The starting design was an antibody Fv directed at a TfoX N-terminal domain-containing protein from Flavobacteriaceae, and it sat with both chains across a surface of strands, loops and the target's C-terminal helix. Every structure and every effect on binding described here was computed rather than measured. Residues are numbered sequentially along each chain, not by an antibody convention.

Target: MKVTEGFLAYVLDQLAQWEGVYTQKMFGGVGLFYEGLMFGLVYNDSVALKVDLSNQSKYIAAGEAPITVFKTNTPLPSYYTVPGSVFENASDFVSWAKESYQIQVQKL

Starting design: VH: EVQLVQSGAEVKKPGASVKVSCKASGYTITGHAYHWVRQAPGQGLEWIGGILTSLEKPIYRRKFQGRVTMTADTSTSTVYMELSSLRSEDTAVYYCARAIGLGLDYWGQGTLVTVSS VL: DVQVTQSPSSLSASVGDRVTITCRSSQSIDDPFDQYGLSWYLHKPGKAPQLLIYEVSNRASGVPDRFSGSGSGTDFTLTISSLQPEDFATYYCMQNHRLRITFGQGTKVEIK

This is the structural model for those sequences.
Amino acid sequence: MKVTEGFLAYVLDQLAQWEGVYTQKMFGGVGLFYEGLMFGLVYNDSVALKVDLSNQSKYIAAGEAPITVFKTNTPLPSYYTVPGSVFENASDFVSWAKESYQIQVQKL
Amino acid sequence: EVQLVQSGAEVKKPGASVKVSCKASGYTITGHAYHWVRQAPGQGLEWIGGILTSLEKPIYRRKFQGRVTMTADTSTSTVYMELSSLRSEDTAVYYCARAIGLGLDYWGQGTLVTVSS
Amino acid sequence: DVQVTQSPSSLSASVGDRVTITCRSSQSIDDPFDQYGLSWYLHKPGKAPQLLIYEVSNRASGVPDRFSGSGSGTDFTLTISSLQPEDFATYYCMQNHRLRITFGQGTKVEIK
């Protein structure tokens, strides 16, 4: 797993105002979960959130793209890296993360 | 460690209802989905449904739709499953379980529900 | 609904044996990062089921190293490298797709 303890702790600190977020090991990375649904992931000290057509444009406008995973750098087309300005602002990061959670809720 | 403590065994007549509780000891249910699974005598495990506790949004197996109601009370850290119009084939041990990612990591001790005339 | 089928339905083995149980899903589990999961449980009469393996290959906390999971697509395997007396139980695979769950029919592992 290519996720440092320090980076993961920082990601969770940025999500702390959203009570109930938890993590689970996922094929060399860490999945970010709320109520049994994965809304994001951490891999190679990068954080990504679930994206669909409802929220994709702001990621693309910020220059973000699908996160790549595994040693083969395989893109996960529905998980985009988070802009640094968003990630460093906990309120913004939680807002974007909750959008990603709602995408997964709507697929139920 | 999370413990899920379920209500005690029940004996019911056909046509009645049963409501089983599942209390998370020492932890809030906020942020986790909870599932109900049963095992009838001599049978395998059978999923009944689950609930997103913050939204109080249940997801039922189609077989049980119309007979099952799942609820959650975050103030008491308790989830509930109510099964109505009971039949003898509903005799089973009923388990609650907490979703962790896509698996079920903590299980209640089980509640035996016996449906007999 | 995704269905999962285990093989064999039962087996007899001795302490120390290598045991392999297979699970086949009716639908490919292609994207483990997007709400498709496969997990394995141990169940003994009178006890609650116990999570052994989640997300195909990750051992749950406290589960001994002799338990391992593998597979991809539709075909998944639980392996017990050296069977111990406490391992005689019924084993279930479970798929989870967007919180909808299906269990395999179970594999009973009995002492020879």
């Amino acid at each position: 797993m290519k996720v440092t303890e320090g980076f993961l702790a920082y990601v969770l600190d940025q999500l702390a105002q959203w009570e109930g977020v938890y993590t689970q090991k996922m094929f060399g990375g860490v999945g970010l979960f709320y109520e049994g649904l994965m809304f994001g992931l951490v891999y190679n000290d990068s954080v990504a959130l679930k994206v669909d057509l409802s929220n994709q444009s702001k990621y693309i406008a910020a220059g973000e793209a699908p996160i790549t995973v595994f040693k083969t750098n395989t893109p996960l087309p529905s998980y985009y890296t988070v802009p640094g300005s968003v990630f460093e602002n906990a309120s913004d990061f939680v807002s974007w993360a909750k959008e990603s959670y709602q995408i997964q809720v709507q697929k139920l | 460690e999370v413990q899920l403590v379920q209500s005690g065994a029940e004996v019911k007549k056909p046509g009645a209802s049963v409501k089983v509780s599942c209390k998370a000891s020492g932890y809030t249910i906020t942020g986790h989905a909870y599932h109900w699974v049963r095992q009838a005598p001599g049978q395998g495990l059978e999923w009944i449904g689950g609930i997103l506790t913050s939204l109080e949004k249940p997801i039922y197996r189609r077989k049980f739709q119309g007979r099952v109601t799942m609820t959650a009370d975050t103030s008491t850290s308790t989830v509930y499953m109510e099964l109505s119009s009971l039949r003898s084939e509903d005799t089973a041990v009923y388990y609650c379980a907490r979703a962790i990612g896509l698996g079920l990591d903590y299980w209640g001790q089980g509640t035996l529900v016996t449906v007999s005339s | 609904d995704v269905q999962v089928t285990q093989s064999p339905s039962s087996l007899s083995a001795s302490v120390g044996d290598r045991v392999t149980i297979t699970c086949r899903s009716s639908q490919s589990i292609d994207d483990p990062f997007d709400q498709y999961g496969l997990s394995w449980y141990l169940h003994k009469p009178g006890k609650a089921p116990q999570l052994l393996i989640y997300e195909v290959s990750n051992r749950a906390s406290g589960v001994p190293d002799r338990f391992s999971g593998s597979g991809s697509g539709t075909d998944f395997t639980l392996t017990i490298s050296s069977l111990q007396p406490e391992d005689f139980a019924t084993y279930y695979c479970m798929q989870n797709h967007r919180l909808r769950i299906t269990f395999g029919q179970g594999t009973k592992v009995e002492i020879k």

The heavy-chain CDR-H1 and CDR-H2 loops surrounded target Glu35, with Gly31, Thr53 and Ser54 making hydrogen bonds to it and Ala33 and Leu52 lying against it. CDR-H2 also reached target Val105 and Leu108, while CDR-H3 met target Tyr22 on a strand. Light-chain Phe33 rested among target Met26, Met38 and Leu76, and light-chain Leu99 covered target Gly36, Leu37 and Leu108. Each variant was built on and compared with the best design up to that point, termed the reference.

The first variant combined heavy-chain Leu52 to Glu with heavy-chain Thr53 to Asp, and came out far behind in the prediction. The leucine had lain against target Glu35 and Leu108, and the threonine had hydrogen-bonded to that same glutamate. No reliable pose was obtained for the variant, but placing carboxylates beside an acidic target residue would be expected to cause repulsion.

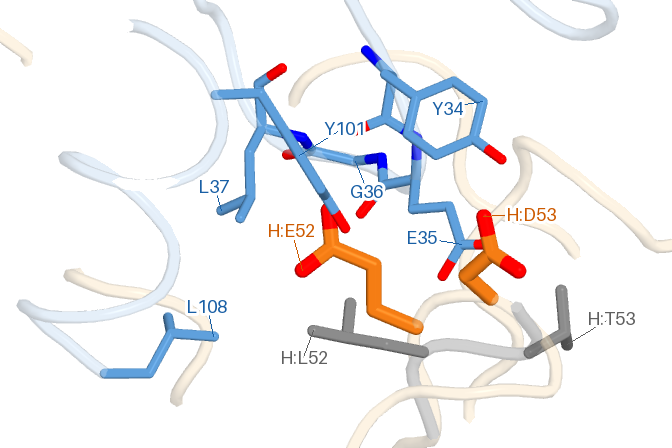
Heavy-chain Leu52 to Glu and Thr53 to Asp are overlaid on the reference pose near target Glu35 and Leu108, with old side chains gray, new ones orange and target residues blue. The close-ups each come from a single predicted structure, whose polar contacts are dashed; the text follows the consensus of the predictions, so the two can differ.

Heavy-chain Thr30 to Ile, in CDR-H1, came out about level with the reference. The threonine had only grazed target Glu19, Gly20 and Tyr34, whereas the larger isoleucine settled against Glu19. That added contact was apparently of little value alone, and the starting design remained the reference.

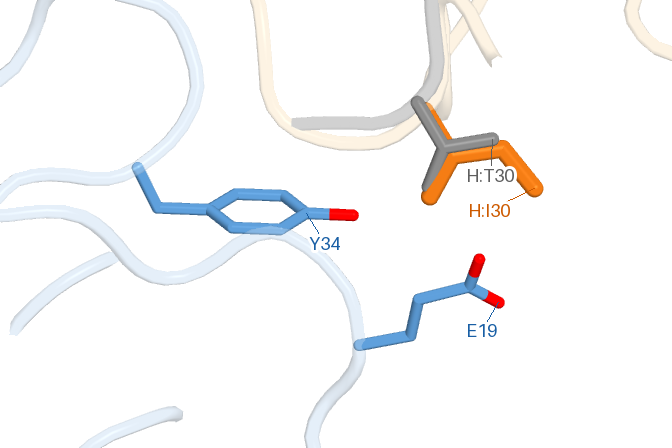
Heavy-chain Thr30 to Ile is shown beside target Glu19 and Tyr34.

When heavy-chain Thr30 to Ile was paired with heavy-chain His32 to Arg, the variant came out ahead in the prediction. The isoleucine again met target Glu19. The arginine kept the histidine's packing against target Tyr22 and, with its longer reach, hydrogen-bonded to the backbone of target Gly20. Elsewhere, heavy-chain Leu55 gained contact with target Tyr101, and heavy-chain Gly101 lost its backbone hydrogen bond to target Tyr22. Since the isoleucine alone had changed little, the gain in this background seemed to need the arginine, perhaps acting together with it. Both mutations were carried forward.

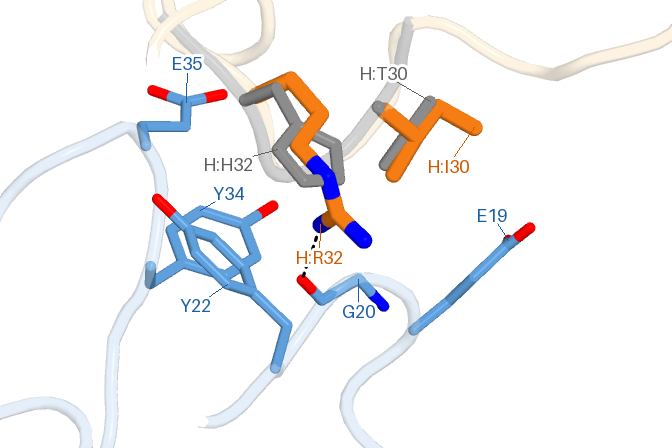
Heavy-chain Thr30 to Ile and His32 to Arg are shown with target Glu19, Gly20 and Tyr22.

Light-chain Gln35 to Arg, in CDR-L1, left the prediction essentially unchanged and was not kept. The glutamine had touched target Leu37, Met38 and Gln104 and hydrogen-bonded to the Met38 backbone; the arginine lay against target Phe27 instead. Among other shifts, heavy-chain Leu102 gained contact with target Met26 and Phe33, so gains and losses may have balanced.

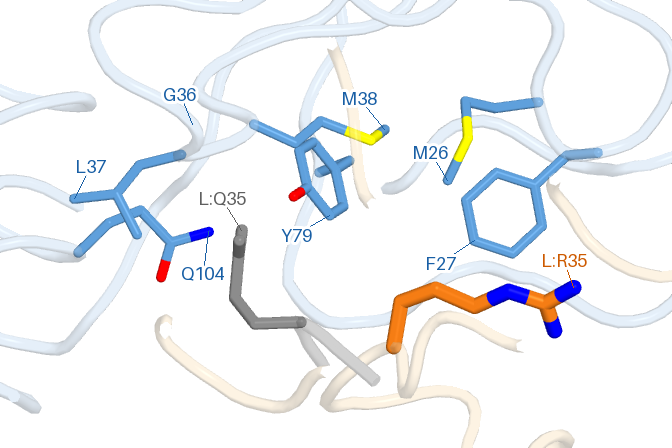
Light-chain Gln35 to Arg is shown with target Phe27, Leu37, Met38 and Gln104.

With heavy-chain Ile100 to His, in CDR-H3, the design came out ahead. In the reference, the isoleucine had only brushed target Tyr22 and Gln24. The histidine packed against Tyr22 and bonded to Gln24 through its own backbone. Heavy-chain Gly101 regained its hydrogen bond to target Tyr22 and heavy-chain Leu102 met target Phe33, although heavy-chain Arg32 lost its bond to target Gly20. A flat, polar ring probably suited this tyrosine and glutamine surface better than a branched aliphatic group, helping the loop to seat along the strand. This variant became the reference.

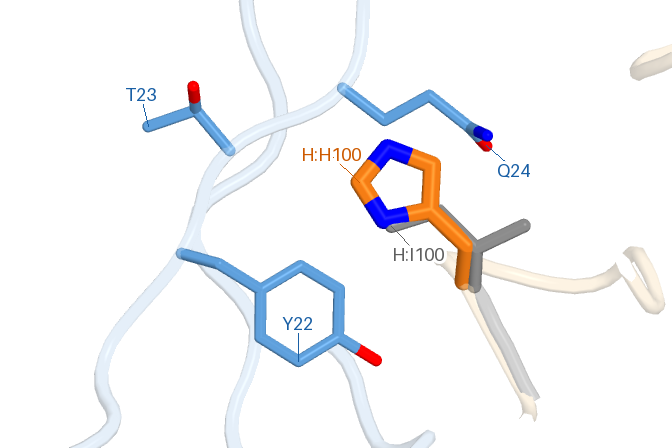
Heavy-chain Ile100 to His is shown against target Tyr22, Thr23 and Gln24.

Heavy-chain Leu52 to Tyr fell far behind in the prediction. The tyrosine touched target Glu35 and Leu108 just as the leucine had, and nothing was lost elsewhere, so the contacts did not explain the result. One possibility is that the space between those residues favored a compact nonpolar side chain over a bulky ring.

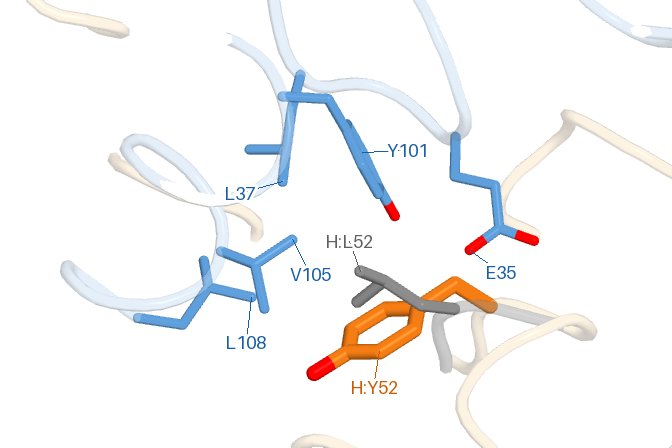
Heavy-chain Leu52 to Tyr is shown with target Glu35, Val105 and Leu108.

Nearby in CDR-H2, heavy-chain Ser54 to Asp finished roughly even with the reference and was set aside. The aspartate preserved the serine's hydrogen bond to target Tyr34 and its backbone bond to target Glu35. It gave up the side-chain bond to Glu35 and brought a like charge close to it, a cost perhaps offset by new packing against Tyr34.

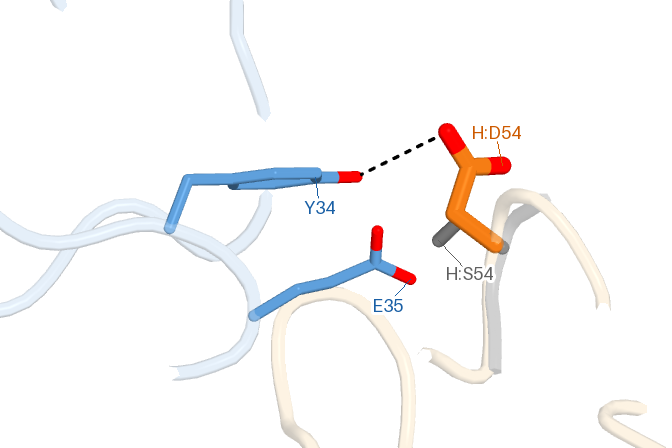
Heavy-chain Ser54 to Asp is shown beside target Tyr34 and Glu35.

A variant carrying heavy-chain Ser54 to Ile and light-chain Leu99 to His came out far behind. The isoleucine retained the backbone bond to target Glu35 but could not replace the serine hydroxyl's bonds to target Tyr34 and Glu35. In CDR-L3, the histidine still touched target Gly36 and Leu37 and added hydrogen bonds to the backbone of target Glu35 and Gly36, yet lost the leucine's contact with target Leu108. Either the missing polar bonds or the reduced nonpolar packing could have been responsible.

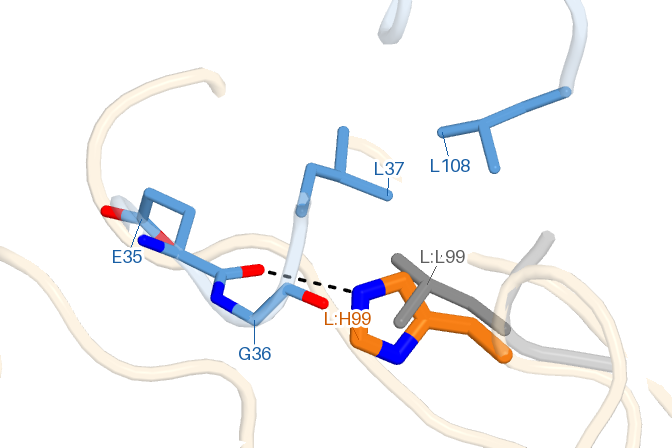
Light-chain Leu99 to His is shown with target Glu35, Gly36, Leu37 and Leu108.

Heavy-chain Ala99 to Val, at the start of CDR-H3, moved the design ahead in the prediction and was carried forward. Both residues made only glancing contact with target Tyr22 and Gly36, and the only other change was that heavy-chain Lys57 left target Val105. The contacts therefore offered no explanation, though the larger, branched side chain may have steadied the base of the loop.

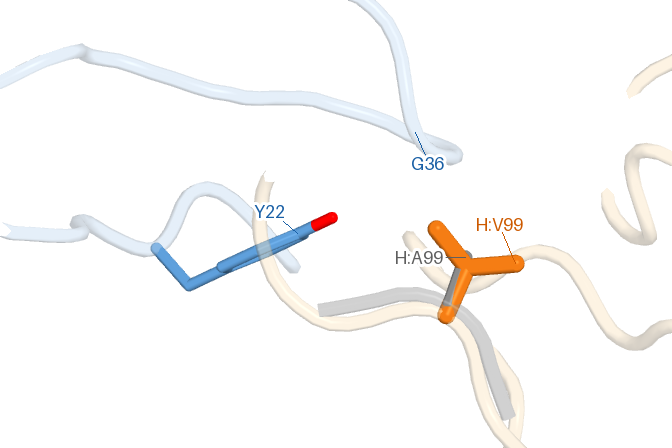
Heavy-chain Ala99 to Val is shown near target Tyr22 and Gly36.

Further along that loop, heavy-chain Gly103 to His came out level and was not retained. The glycine had had no consistent partner, whereas the histidine hydrogen-bonded to target Gln24, as light-chain Glu55 now did too. Heavy-chain His100 meanwhile lost its backbone bond to that glutamine, which suggested an exchange of partners with no net benefit.

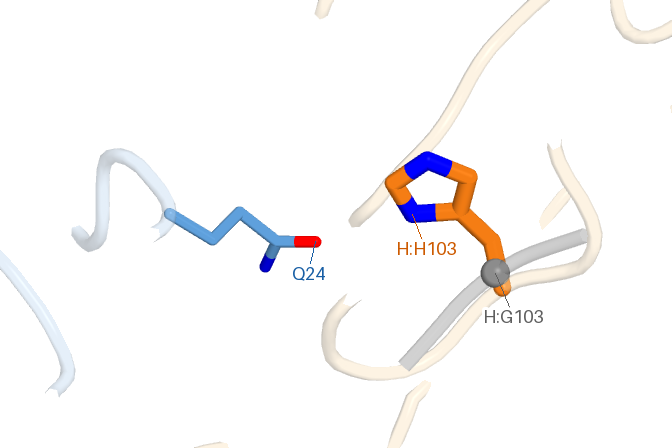
Heavy-chain Gly103 to His is shown with target Gln24.

For light-chain Phe33 to Glu, the prediction was again about even, and the reference stood. The phenylalanine had occupied a broad hydrophobic patch of target Met26, Phe27, Met38, Leu41, Val69, Phe70 and Leu76, with a backbone hydrogen bond to target Tyr79. The glutamate instead formed a salt bridge with target Lys50, lay against target Pro77 and Ser78, and hydrogen-bonded to that serine. This part of the target apparently offered a polar alternative of similar worth to the aromatic packing.

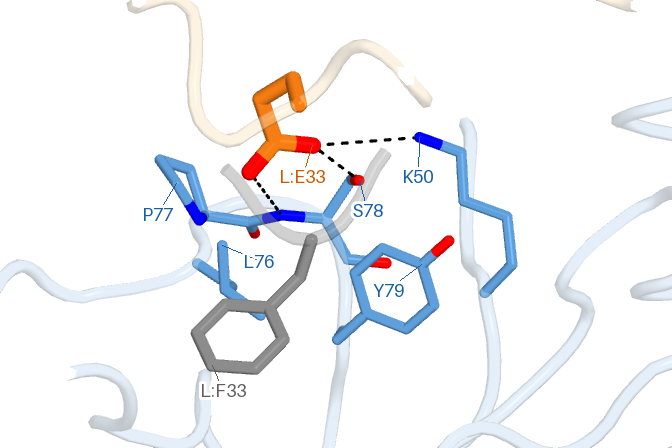
Light-chain Phe33 to Glu is shown near target Lys50, Pro77 and Ser78, with the reference binder overlaid on the new pose.

Heavy-chain Gly31 to Arg together with heavy-chain His100 to Arg came out behind in the prediction. Arg31 formed a salt bridge with target Glu19, but the glycine's backbone-to-backbone bond with target Glu35 disappeared, as did the packing of heavy-chain Ile30 and Ala33. Arg100 still lay against target Tyr22 but lacked the histidine's hydrogen bonds to target Thr23 and Gln24. The new charge pair seemed not to repay these losses, although neither mutation could be blamed individually.

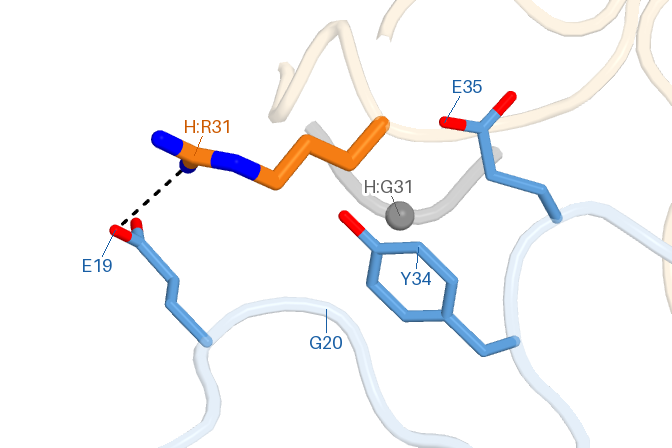
Heavy-chain Gly31 to Arg is shown with target Glu19, Gly20, Tyr34 and Glu35.

Mutating heavy-chain Gly101 to Tyr put the design far behind. The ring packed against target Gln24, but the glycine's backbone hydrogen bond to target Tyr22 was lost, along with that from heavy-chain His100 to target Gln24. A large side chain here probably kept the CDR-H3 backbone from lying properly against the strand.

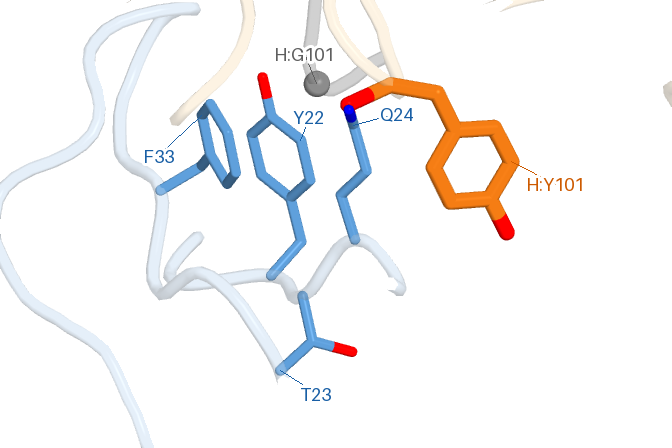
Heavy-chain Gly101 to Tyr is shown with target Tyr22, Gln24 and Phe33.

Heavy-chain Arg32 to Tyr, combined with light-chain Asp34 to Leu, came out far behind as well. The tyrosine maintained the arginine's packing against target Tyr22. The aspartate, however, had formed a salt bridge with target Lys50 and a hydrogen bond to target Gln104, and the leucine found no stable partner. Its light-chain neighbors Phe33 and Gln35 also lost their hydrogen bonds to target Tyr79 and Met38, respectively. The visible losses thus lay in CDR-L1, though the two mutations were not tested separately.

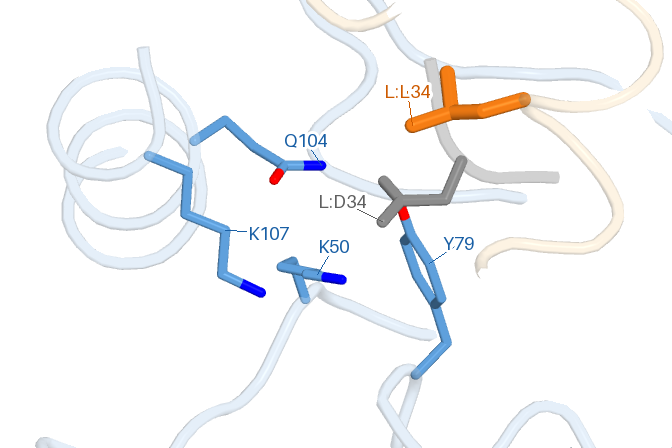
Light-chain Asp34 to Leu is shown with target Lys50, Tyr79 and Gln104.

The variant with heavy-chain Gly101 to Phe trailed the reference by a wide margin. Its ring reached target Gln24, Met26 and Phe33, yet the backbone bonds from heavy-chain positions 100 and 101 to target Gln24 and Tyr22 were lost, as with tyrosine. The agreement between the two aromatics pointed to bulk, or the loss of glycine's flexibility, as the difficulty.

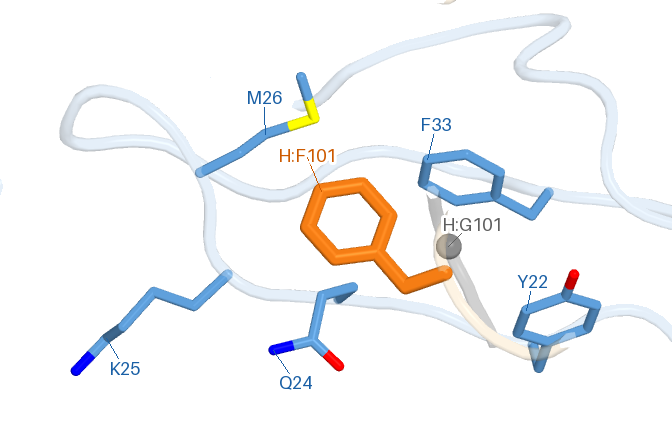
Heavy-chain Gly101 to Phe is shown with target Tyr22, Gln24, Met26 and Phe33.

Pairing heavy-chain Ile30 to Ser with light-chain Asp34 to Ile left the design far behind in the prediction. Neither new residue held a steady contact, so the packing against target Glu19 and the polar links to target Lys50 and Gln104 all vanished. Light-chain Phe33 again lost its bond to target Tyr79. Both variants that made light-chain Asp34 hydrophobic had thus fared poorly, consistent with a role for its carboxylate, although each carried a second mutation.

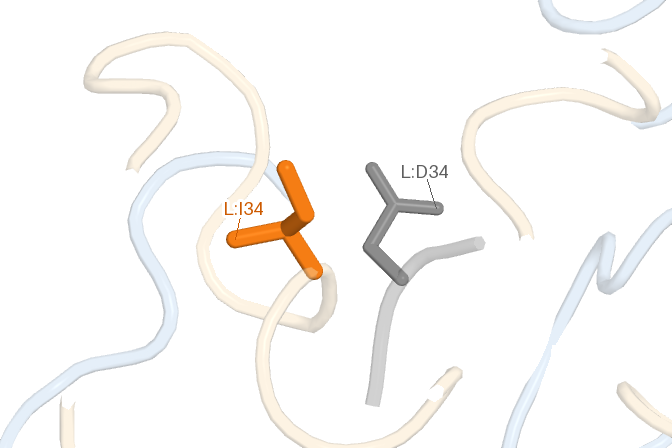
Light-chain Asp34 to Ile is shown with the reference binder overlaid on the new pose and no target residue near enough to draw.

Returning heavy-chain Arg32 to His made no appreciable difference to the prediction, and the arginine stayed. Both side chains packed against target Tyr22, and the arginine's earlier bond to target Gly20 was already absent from the reference. Any advantage of arginine therefore seemed to depend on the surrounding sequence.

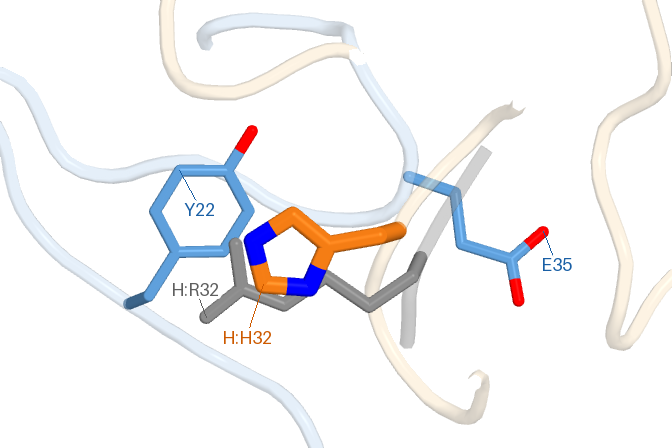
Heavy-chain Arg32 to His is shown beside target Tyr22 and Glu35.

Heavy-chain Val99 to Gly with light-chain Leu99 to Tyr came out far behind. The valine had only skimmed target Tyr22 and Gly36, while the leucine had covered target Gly36, Leu37 and Leu108. The variant could not be placed on the target with confidence, so a loosened CDR-H3 and crowding by the tyrosine both remained conjectures.

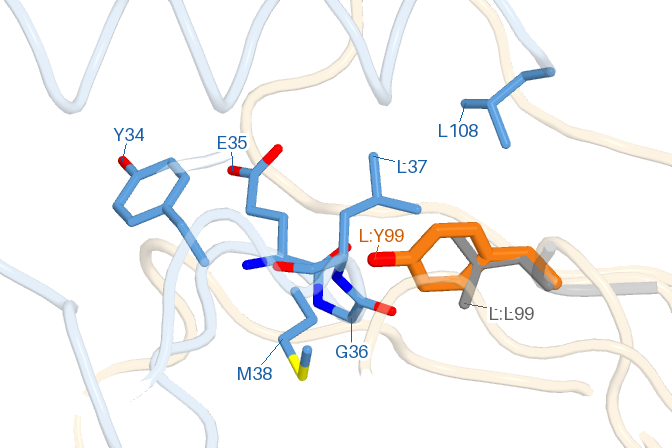
Light-chain Leu99 to Tyr is overlaid on the reference pose near target Gly36, Leu37 and Leu108.

The best design in the series carried the heavy-chain mutations Thr30 to Ile, His32 to Arg, Ala99 to Val and Ile100 to His, with the light chain unchanged. It came out far ahead of the starting design in the prediction, and its interface was modelled with confidence.

Final design: VH: EVQLVQSGAEVKKPGASVKVSCKASGYTIIGRAYHWVRQAPGQGLEWIGGILTSLEKPIYRRKFQGRVTMTADTSTSTVYMELSSLRSEDTAVYYCARVHGLGLDYWGQGTLVTVSS VL: DVQVTQSPSSLSASVGDRVTITCRSSQSIDDPFDQYGLSWYLHKPGKAPQLLIYEVSNRASGVPDRFSGSGSGTDFTLTISSLQPEDFATYYCMQNHRLRITFGQGTKVEIK

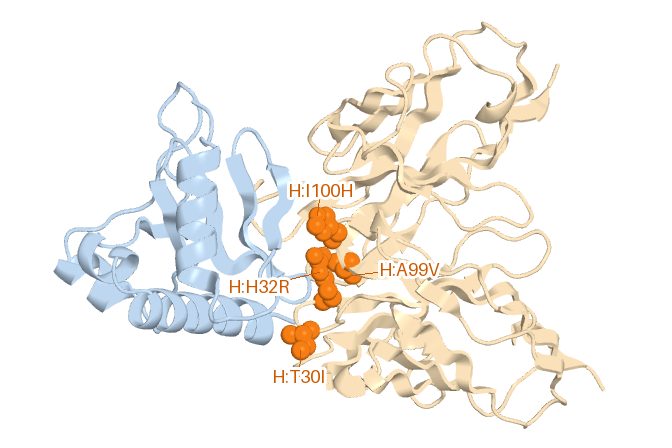
The final complex is shown with the target pale blue, the binder pale orange and the side chains that differ from the start as orange spheres.

Taken together, the predictions favored a binder that laid its CDR-H3 backbone along target Tyr22 to Gln24, with valine, histidine and glycine at heavy-chain positions 99, 100 and 101. Around target Glu35, they favored leucine at heavy-chain position 52 and accepted a small hydrogen-bonding residue, serine or aspartate, at 54, while heavy-chain Gly31 supplied a backbone bond. Heavy-chain Ile30 rested on target Glu19, and either arginine or histidine at heavy-chain position 32 served against target Tyr22 in the final background. On the weaker evidence of paired mutations, the preferred light chain had Asp34 facing target Lys50 and Gln104, and Leu99 against target Leu37 and Leu108. Light-chain position 33 accepted either phenylalanine on the hydrophobic patch or glutamate directed at target Lys50. The predictions disfavored aromatic rings at heavy-chain position 101, tyrosine at 52 and an acidic pair at 52 and 53, and, less certainly, hydrophobic replacements for light-chain Asp34 and rings in place of light-chain Leu99.